# Shaping a minibinder against a VapC family toxin

The site on this Bacteroidota VapC family toxin, from a type II toxin-antitoxin system, mixes aromatic and aliphatic side chains with charged and polar ones, mostly on helices. A binder must displace water from that varied surface and make up for the hydrogen bonds it breaks.

Target sequence: MGLNKFKSQEVFLDTAPLIYFIEGNTVYQDKLLKLFTAYDKGDFSFISSTLTLLEVLVQPMKMNRLDLVEQYKRVLSEASGIILVEVTTAVAVKAAELRAKYGLKTPDAIQVATAVTHGAKYFLTNDLRLKTVKEIITVTPNEL

Starting 64-residue minibinder: DEEEELRRRLERLGEQFLKGSRANRKLIFLGFVVTGQYEFFREYIRRKGREDDFDRYVRDFYSR

The two are predicted to dock like this:
């Protein structure tokens, strides 16, 4: 039941659910595997932002693991079906509006603004506080 | 135990890799690389008789 709402929709994939899937987080693995299996079958599409790319690269860069940096870049920049949307001027302006309206921290405002500006219907994140944003429907892995 | 649970979880990901489209396969492959589970993954593929297809996939994944 939890995945039916996504059918034929565009879903913004936030950083934490992506990392949890890639690294095999034990708490969420079953739900995220079902989610990514449905995505792989073409049931819905994912987008994310270049800020997501920034966030996943920080730790391997700090560890001087340039091999992992290249793998993340290759997969996320070249993976069909997951579109990394750039943080444009329009996104920045929308992020400022959302930040002023809901008191969001800047990274959260950028992610939500990217999703809203690109027209995604759902915003998939582990942060329950983002459910206060009325401009998009926020879903967590637990609700899947 | 924890080792057995990890093995089952990795085998489920391996199965999804063999069944998946090119996008999901890339994400699953990345996961095995970044978590240090690549050798488990290669052995799983070998046991399933898919090493030739996997070797081609790995070469294509790393090529420019």
């Amino acid at each position: 039941m939890g995945l039916n709402k996504f059918k034929s929709q565009e879903v913004f994939l936030d950083t934490a659910p992506l990392i949890y899937f890639i690294e095999g987080n034990t708490v969420y693995q079953d739900k995220l595997l079902k989610l990514f299996t449905a995505y792989d079958k073409g049931d819905f599409s994912f987008i994310s932002s270049t800020l997501t790319l920034l966030e996943v690269l920080v730790q391997p860069m700090k560890m001087n693991r340039l091999d992992l940096v290249e793998q993340y870049k290759r997969v996320l920049s070249e993976a069909s079906g997951i579109i990394l949307v750039e943080v444009t001027t329009a996104v920045a302006v929308k992020a400022a509006e959302l930040r002023a309206k809901y008191g969001l921290k800047t990274p959260d405002a950028i992610q939500v603004a990217t999703a809203v500006t690109h027209g995604a219907k759902y915003f998939l994140t582990n942060d329950l506080r983002l459910k206060t944003v009325k401009e998009i429907i926020t879903v967590t892995p637990n609700e899947l | 135990d924890e080792e057995e649970e990890l093995r089952r979880r990795l085998e489920r990901l391996g199965e999804q890799f063999l069944k998946g489209s090119r996008a999901n396969r890339k994400l699953i492959f990345l996961g095995f690389v970044v978590t240090g589970q690549y050798e488990f993954f290669r052995e799983y593929i070998r046991r399933k008789g898919r090493e030739d297809d996997f070797d081609r996939y790995v070469r294509d994944f790393y090529s420019r």

All structures and outcomes here are computed predictions about the interface, not measurements. Each variant is made from, and compared with, the best design so far, called the template. Substitutions are always in the binder, and target residues are labelled as such.

## Leucine in place of Asn24

Once leucine is in the sequence, predicted affinity is far higher. The starting design has no reliable placement on the target, whereas Leu24, in helix 2, settles against target Phe21, Phe36 and Asp40, with a backbone hydrogen bond to the last. A nonpolar side chain probably suits these aromatic rings better than an amide. This variant becomes the template.

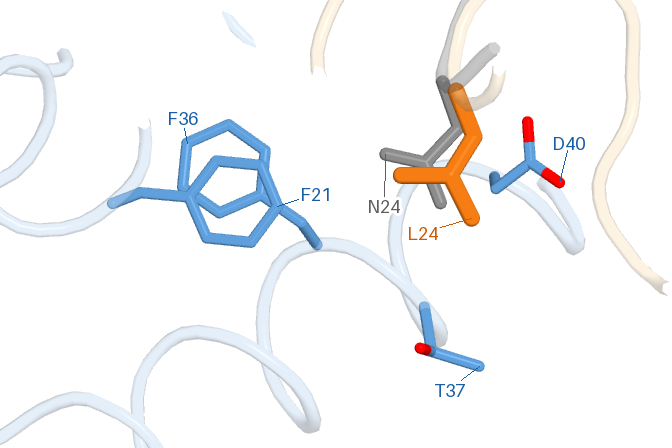
Leucine (new, orange) in place of Asn24 (old, gray), with target Phe21, Phe36 and Asp40 (blue). These views use one predicted model apiece and draw its polar contacts as dashes; only those that persist from model to model count as bonds in the text.

## Isoleucine in place of Val34

Set against the template, the isoleucine variant shows inferior predicted binding. Both side chains reach from helix 2 to target Glu23 and Tyr72, while binder Leu27 trades target Ser80 for Ile22. The extra carbon may nudge the helix out of position.

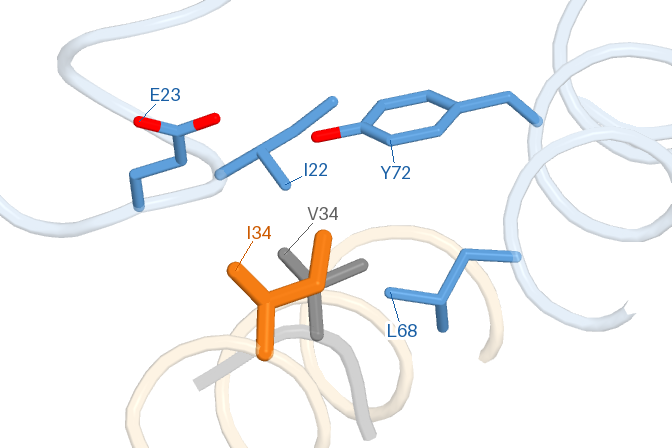
Isoleucine in place of Val34, with target Glu23 and Tyr72.

## Methionine, glutamine, valine and threonine in place of Leu13, Ser21, Leu24 and Tyr62

With these four substitutions, computed affinity is diminished. Met13 exchanges target Leu33 for Phe21 and Gln29, Gln21 loses serine's side-chain hydrogen bond to target Asp40, Val24 falls short of target Phe21, and Thr62 gives up target Gln71. Any of these could contribute.

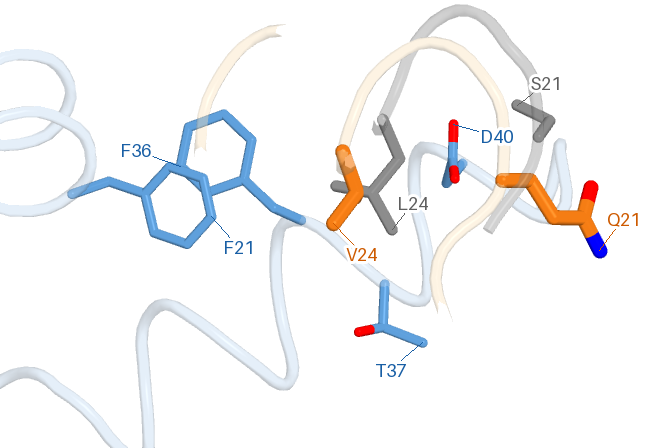
Valine and glutamine in place of Leu24 and Ser21, with target Phe21, Phe36 and Asp40.

## Alanine in place of Arg9

The modelled interface after this substitution is plausibly less stable. Arg9, in helix 1, only grazes target Gly24, Asn25, Thr26 and Gln29. Alanine makes a backbone hydrogen bond to target Gln29, but binder Tyr62 loses its packing against target Gln71, so the cost may arise elsewhere.

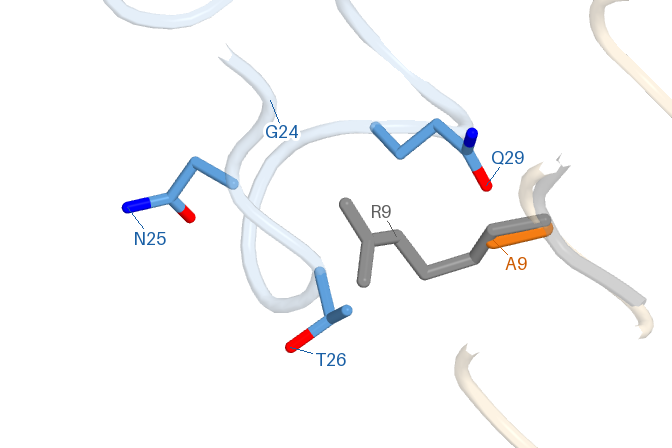
Alanine in place of Arg9, with target Gly24, Thr26 and Gln29.

## Asparagine in place of Ala23

Relative to the template, asparagine seems to leave predicted complex formation about the same. Either residue rests against target Ser80 from helix 2, and the amide finds no new partner. The template keeps alanine.

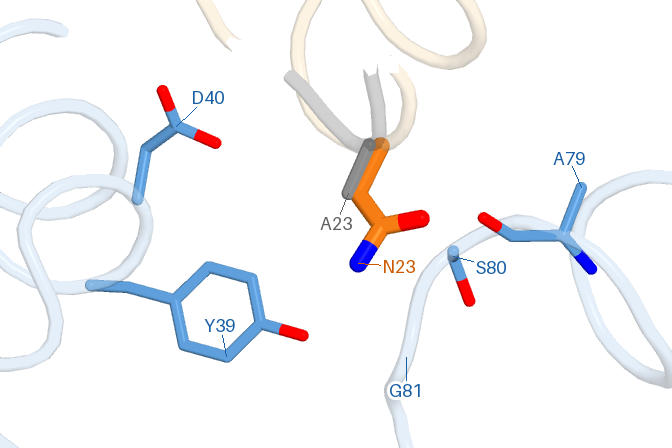
Asparagine in place of Ala23, with target Tyr39 and Ser80.

## Leucine in place of Arg9

With leucine here, predicted binding is worse. It lies against target Gly24, Thr26 and Gln29, which arginine only brushes, so the contacts do not explain the loss. Since alanine also fares worse, arginine's charge or polarity may matter.

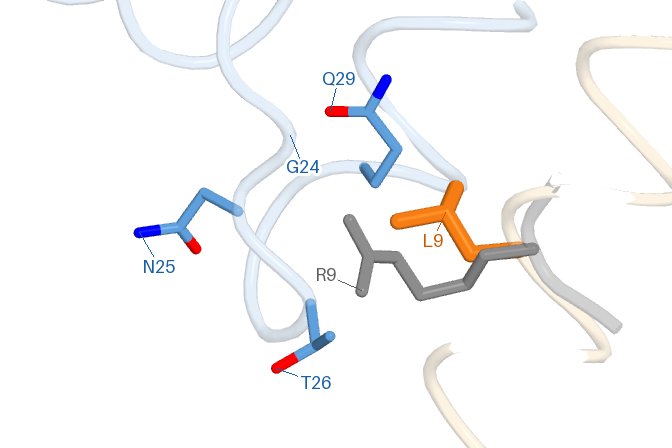
Leucine in place of Arg9, with target Gly24, Thr26 and Gln29.

## Asparagine in place of Gly20

Once asparagine occupies this loop position, expected affinity is lower. Like glycine, it hardly meets target Asp40, and neighboring residues actually gain contacts. The cause is unclear, though the loop may need glycine's backbone freedom.

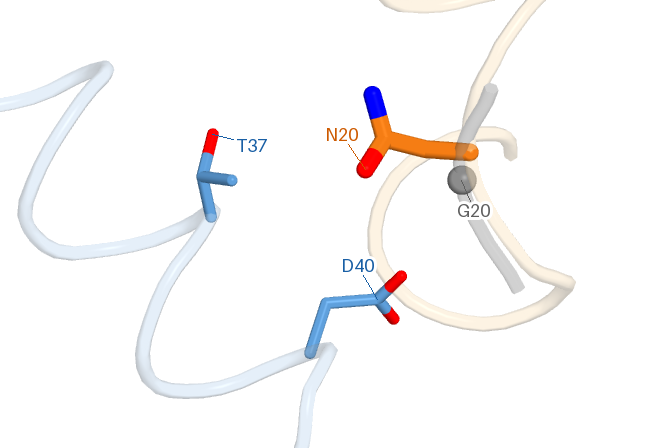
Asparagine in place of Gly20, with target Thr37 and Asp40.

## Histidine in place of Ser21

Compared with the template, the histidine variant is nearly indistinguishable in modelled binding. This loop residue keeps its backbone hydrogen bond to target Asp40 but loses the side-chain one. A new bond from binder Arg22 to the backbone of target Ala79 may compensate. Serine stays.

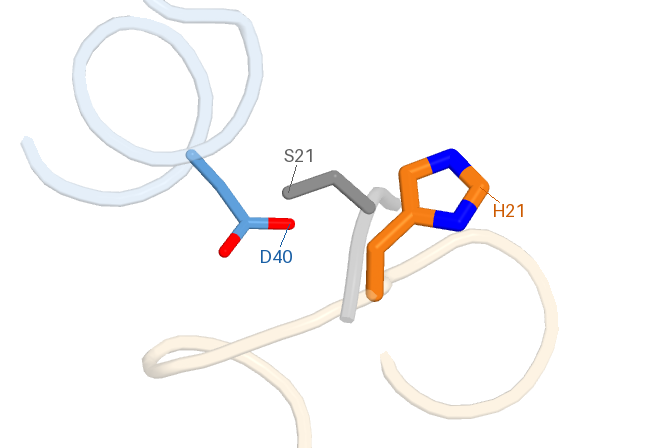
Histidine in place of Ser21, with target Asp40.

## Isoleucine, alanine, arginine and methionine in place of Arg9, Gly20, Leu27 and Arg64

Predicted affinity for this combination is greatly diminished, and the binder can no longer be placed with confidence. Of the replaced residues, only Leu27 in helix 2 is closely packed, against target Phe36, Val75 and Ser80. Burying a charge there is a likely penalty, although no variant isolates it.

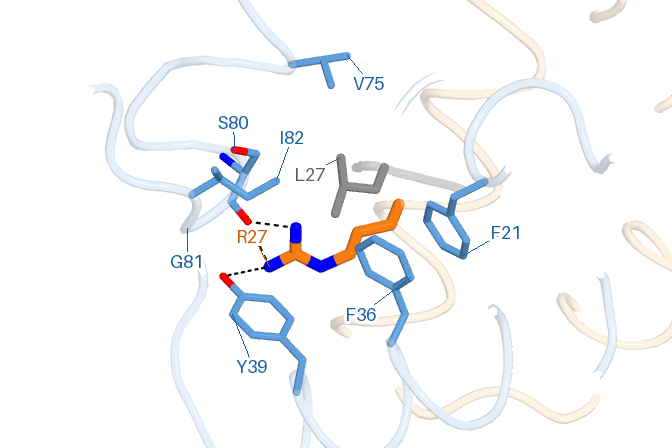
Arginine in place of Leu27, with target Phe36, Val75 and Ser80.

## Aspartate in place of Lys26

The computed interface after this charge reversal is plausibly more stable. On helix 2, lysine leans on target Ala79, whereas aspartate meets target Val75. A negative charge may also sit more comfortably near target Arg74, though no salt bridge appears in this variant. Asp26 joins the template.

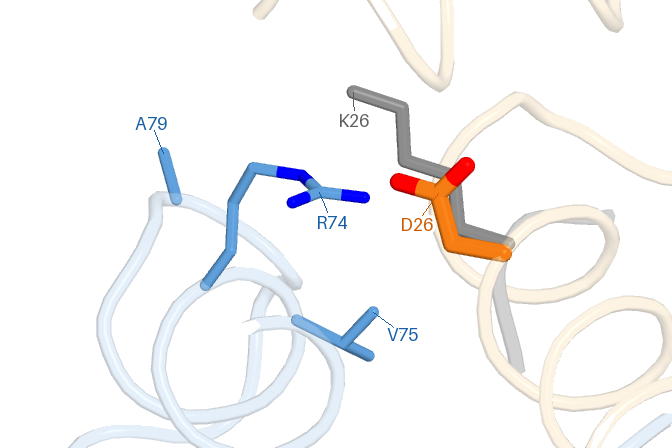
Aspartate in place of Lys26, with target Arg74, Val75 and Ala79.

## Alanine in place of Gly31

Relative to the template, alanine is predicted to favor complex formation. Glycine scarcely reaches target Ile22, while the new methyl group packs against it. Alanine probably fills a small gap and may also steady helix 2. It is carried forward.

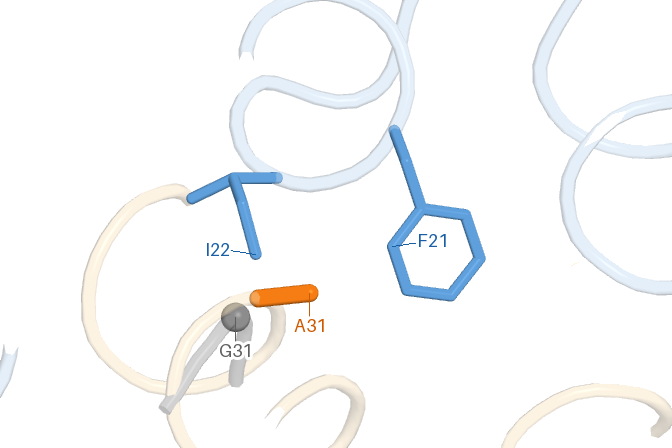
Alanine in place of Gly31, with target Phe21 and Ile22.

## Methionine in place of Ala31

With methionine, modelled binding is worse. The longer side chain still packs only against target Ile22, and binder Arg9 loses its contact with target Asp30. The space seems to fit a methyl group better than a long chain.

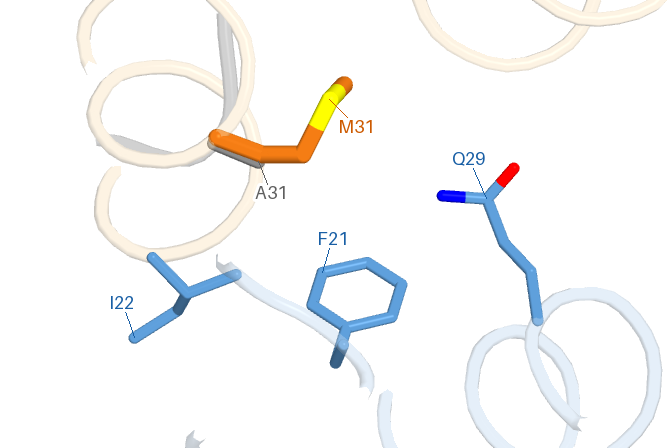
Methionine in place of Ala31, with target Phe21, Ile22 and Gln29.

## Histidine in place of Arg64

Once histidine ends the chain, predicted affinity is essentially unchanged. Arginine skims target Arg74 and Glu78, and histidine skims target Glu70. Binder Asp26 gains a salt bridge to target Arg74 but leaves target Val75, among shifts that may cancel. Arginine remains.

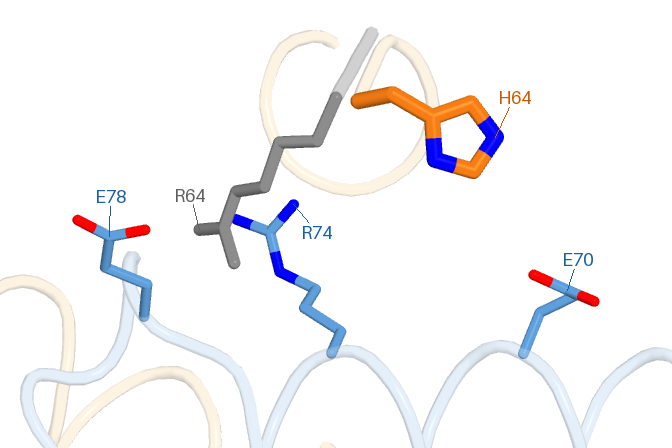
Histidine in place of Arg64, with target Glu70, Arg74 and Glu78.

## Arginine, phenylalanine, isoleucine and histidine in place of Gln16, Ala23, Leu27 and Val33

Set against the template, this variant has superior predicted binding. Where alanine makes only glancing contact, Phe23 nestles among target Phe36, Tyr39, Val75 and Ile82. Ile27 keeps target Phe21 and Phe36, gives up target Val75, and adds target Leu18 and Ile22.

His33 hydrogen-bonds to target Gln71, which valine hardly reaches, and Arg16 in helix 1 retains target Leu33 while adding Thr37. Fuller burial of nonpolar surface may explain the gain, but no single substitution can take the credit. All four enter the template.

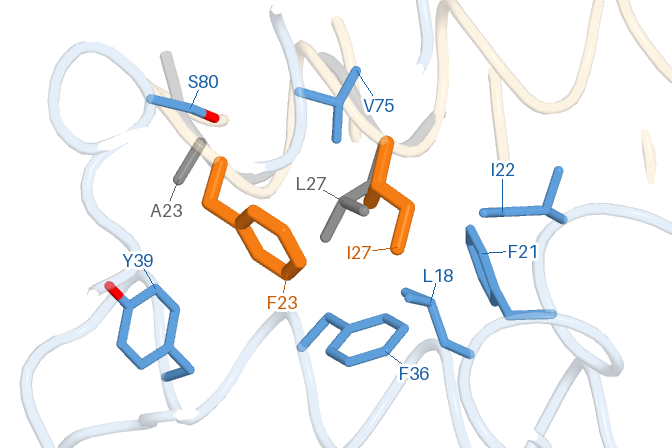
Isoleucine and phenylalanine in place of Leu27 and Ala23, with target Leu18, Phe21, Phe36 and Tyr39.

## Tryptophan, valine, tyrosine and asparagine in place of Phe23, Ile28, Thr35 and Tyr62

Here computed affinity is sharply diminished. Trp23 keeps phenylalanine's packing partners and Tyr35 adds target Gly24, but Val28 withdraws from target Phe21. In helix 4, Asn62 loses tyrosine's bonds to target Gln71 and Arg74. Binder Asp26 and Leu30 also leave target Val75, so the damage may have several sources.

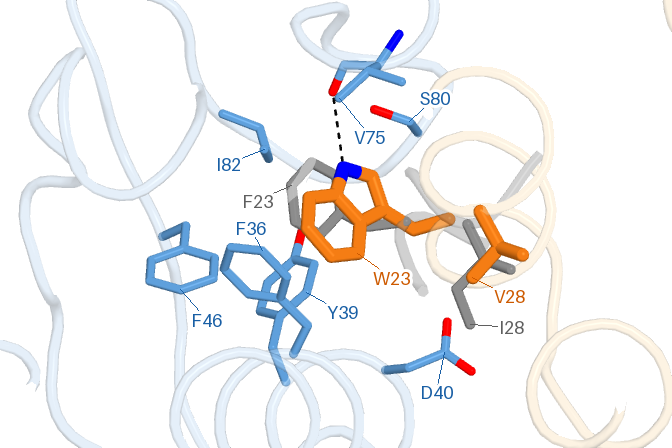
Tryptophan and valine in place of Phe23 and Ile28, with target Phe36, Tyr39 and Val75.

## Histidine in place of Leu24

The predicted interface with histidine is plausibly far less stable. The ring retains leucine's contacts with target Phe36, Thr37 and Asp40 and adds target Leu33. Its polar nitrogens are probably costly to bury, consistent with asparagine's poor showing here.

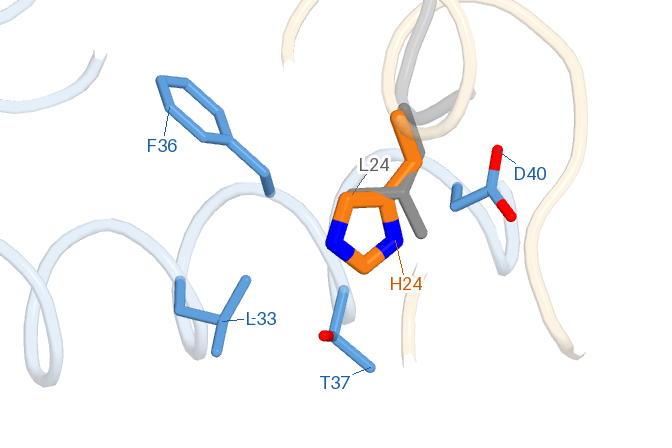
Histidine in place of Leu24, with target Leu33, Phe36, Thr37 and Asp40.

## What this target wants from a binder

The best design overall carries Arg16, Phe23, Leu24, Asp26, Ile27, Ala31 and His33.

Its sequence: DEEEELRRRLERLGERFLKGSRFLRDIIFLAFHVTGQYEFFREYIRRKGREDDFDRYVRDFYSR

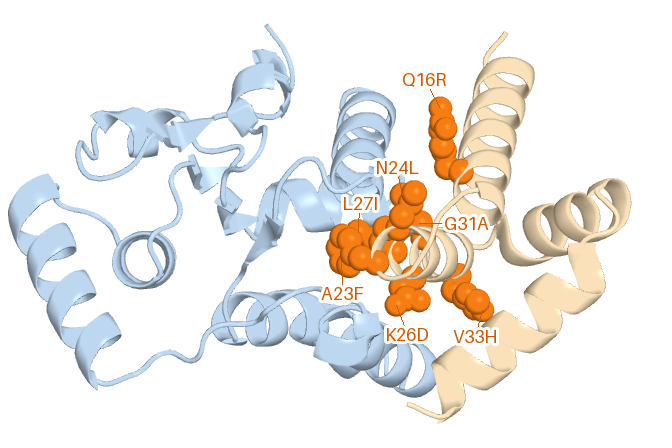
The final complex, with the target pale blue, the binder pale orange and side chains that differ from the start as orange spheres.

The predictions favor a nonpolar face on helix 2, fitted to target Phe21, Ile22, Phe36, Tyr72 and Val75. The clearest preferences in the binder are leucine at 24, alanine at 31 and valine over isoleucine at 34. Phe23 and Ile27 extend this face, though they are supported only as part of a group.

Around it, the models favor aspartate over lysine at 26, arginine at 9 and glycine at 20. Binder Ser21 hydrogen-bonds to target Asp40, and binder His33 and Tyr62 to target Gln71. The predictions argue against polar residues at 24, a long side chain at 31 and, less certainly, a charge at 27 or a small polar residue at 62.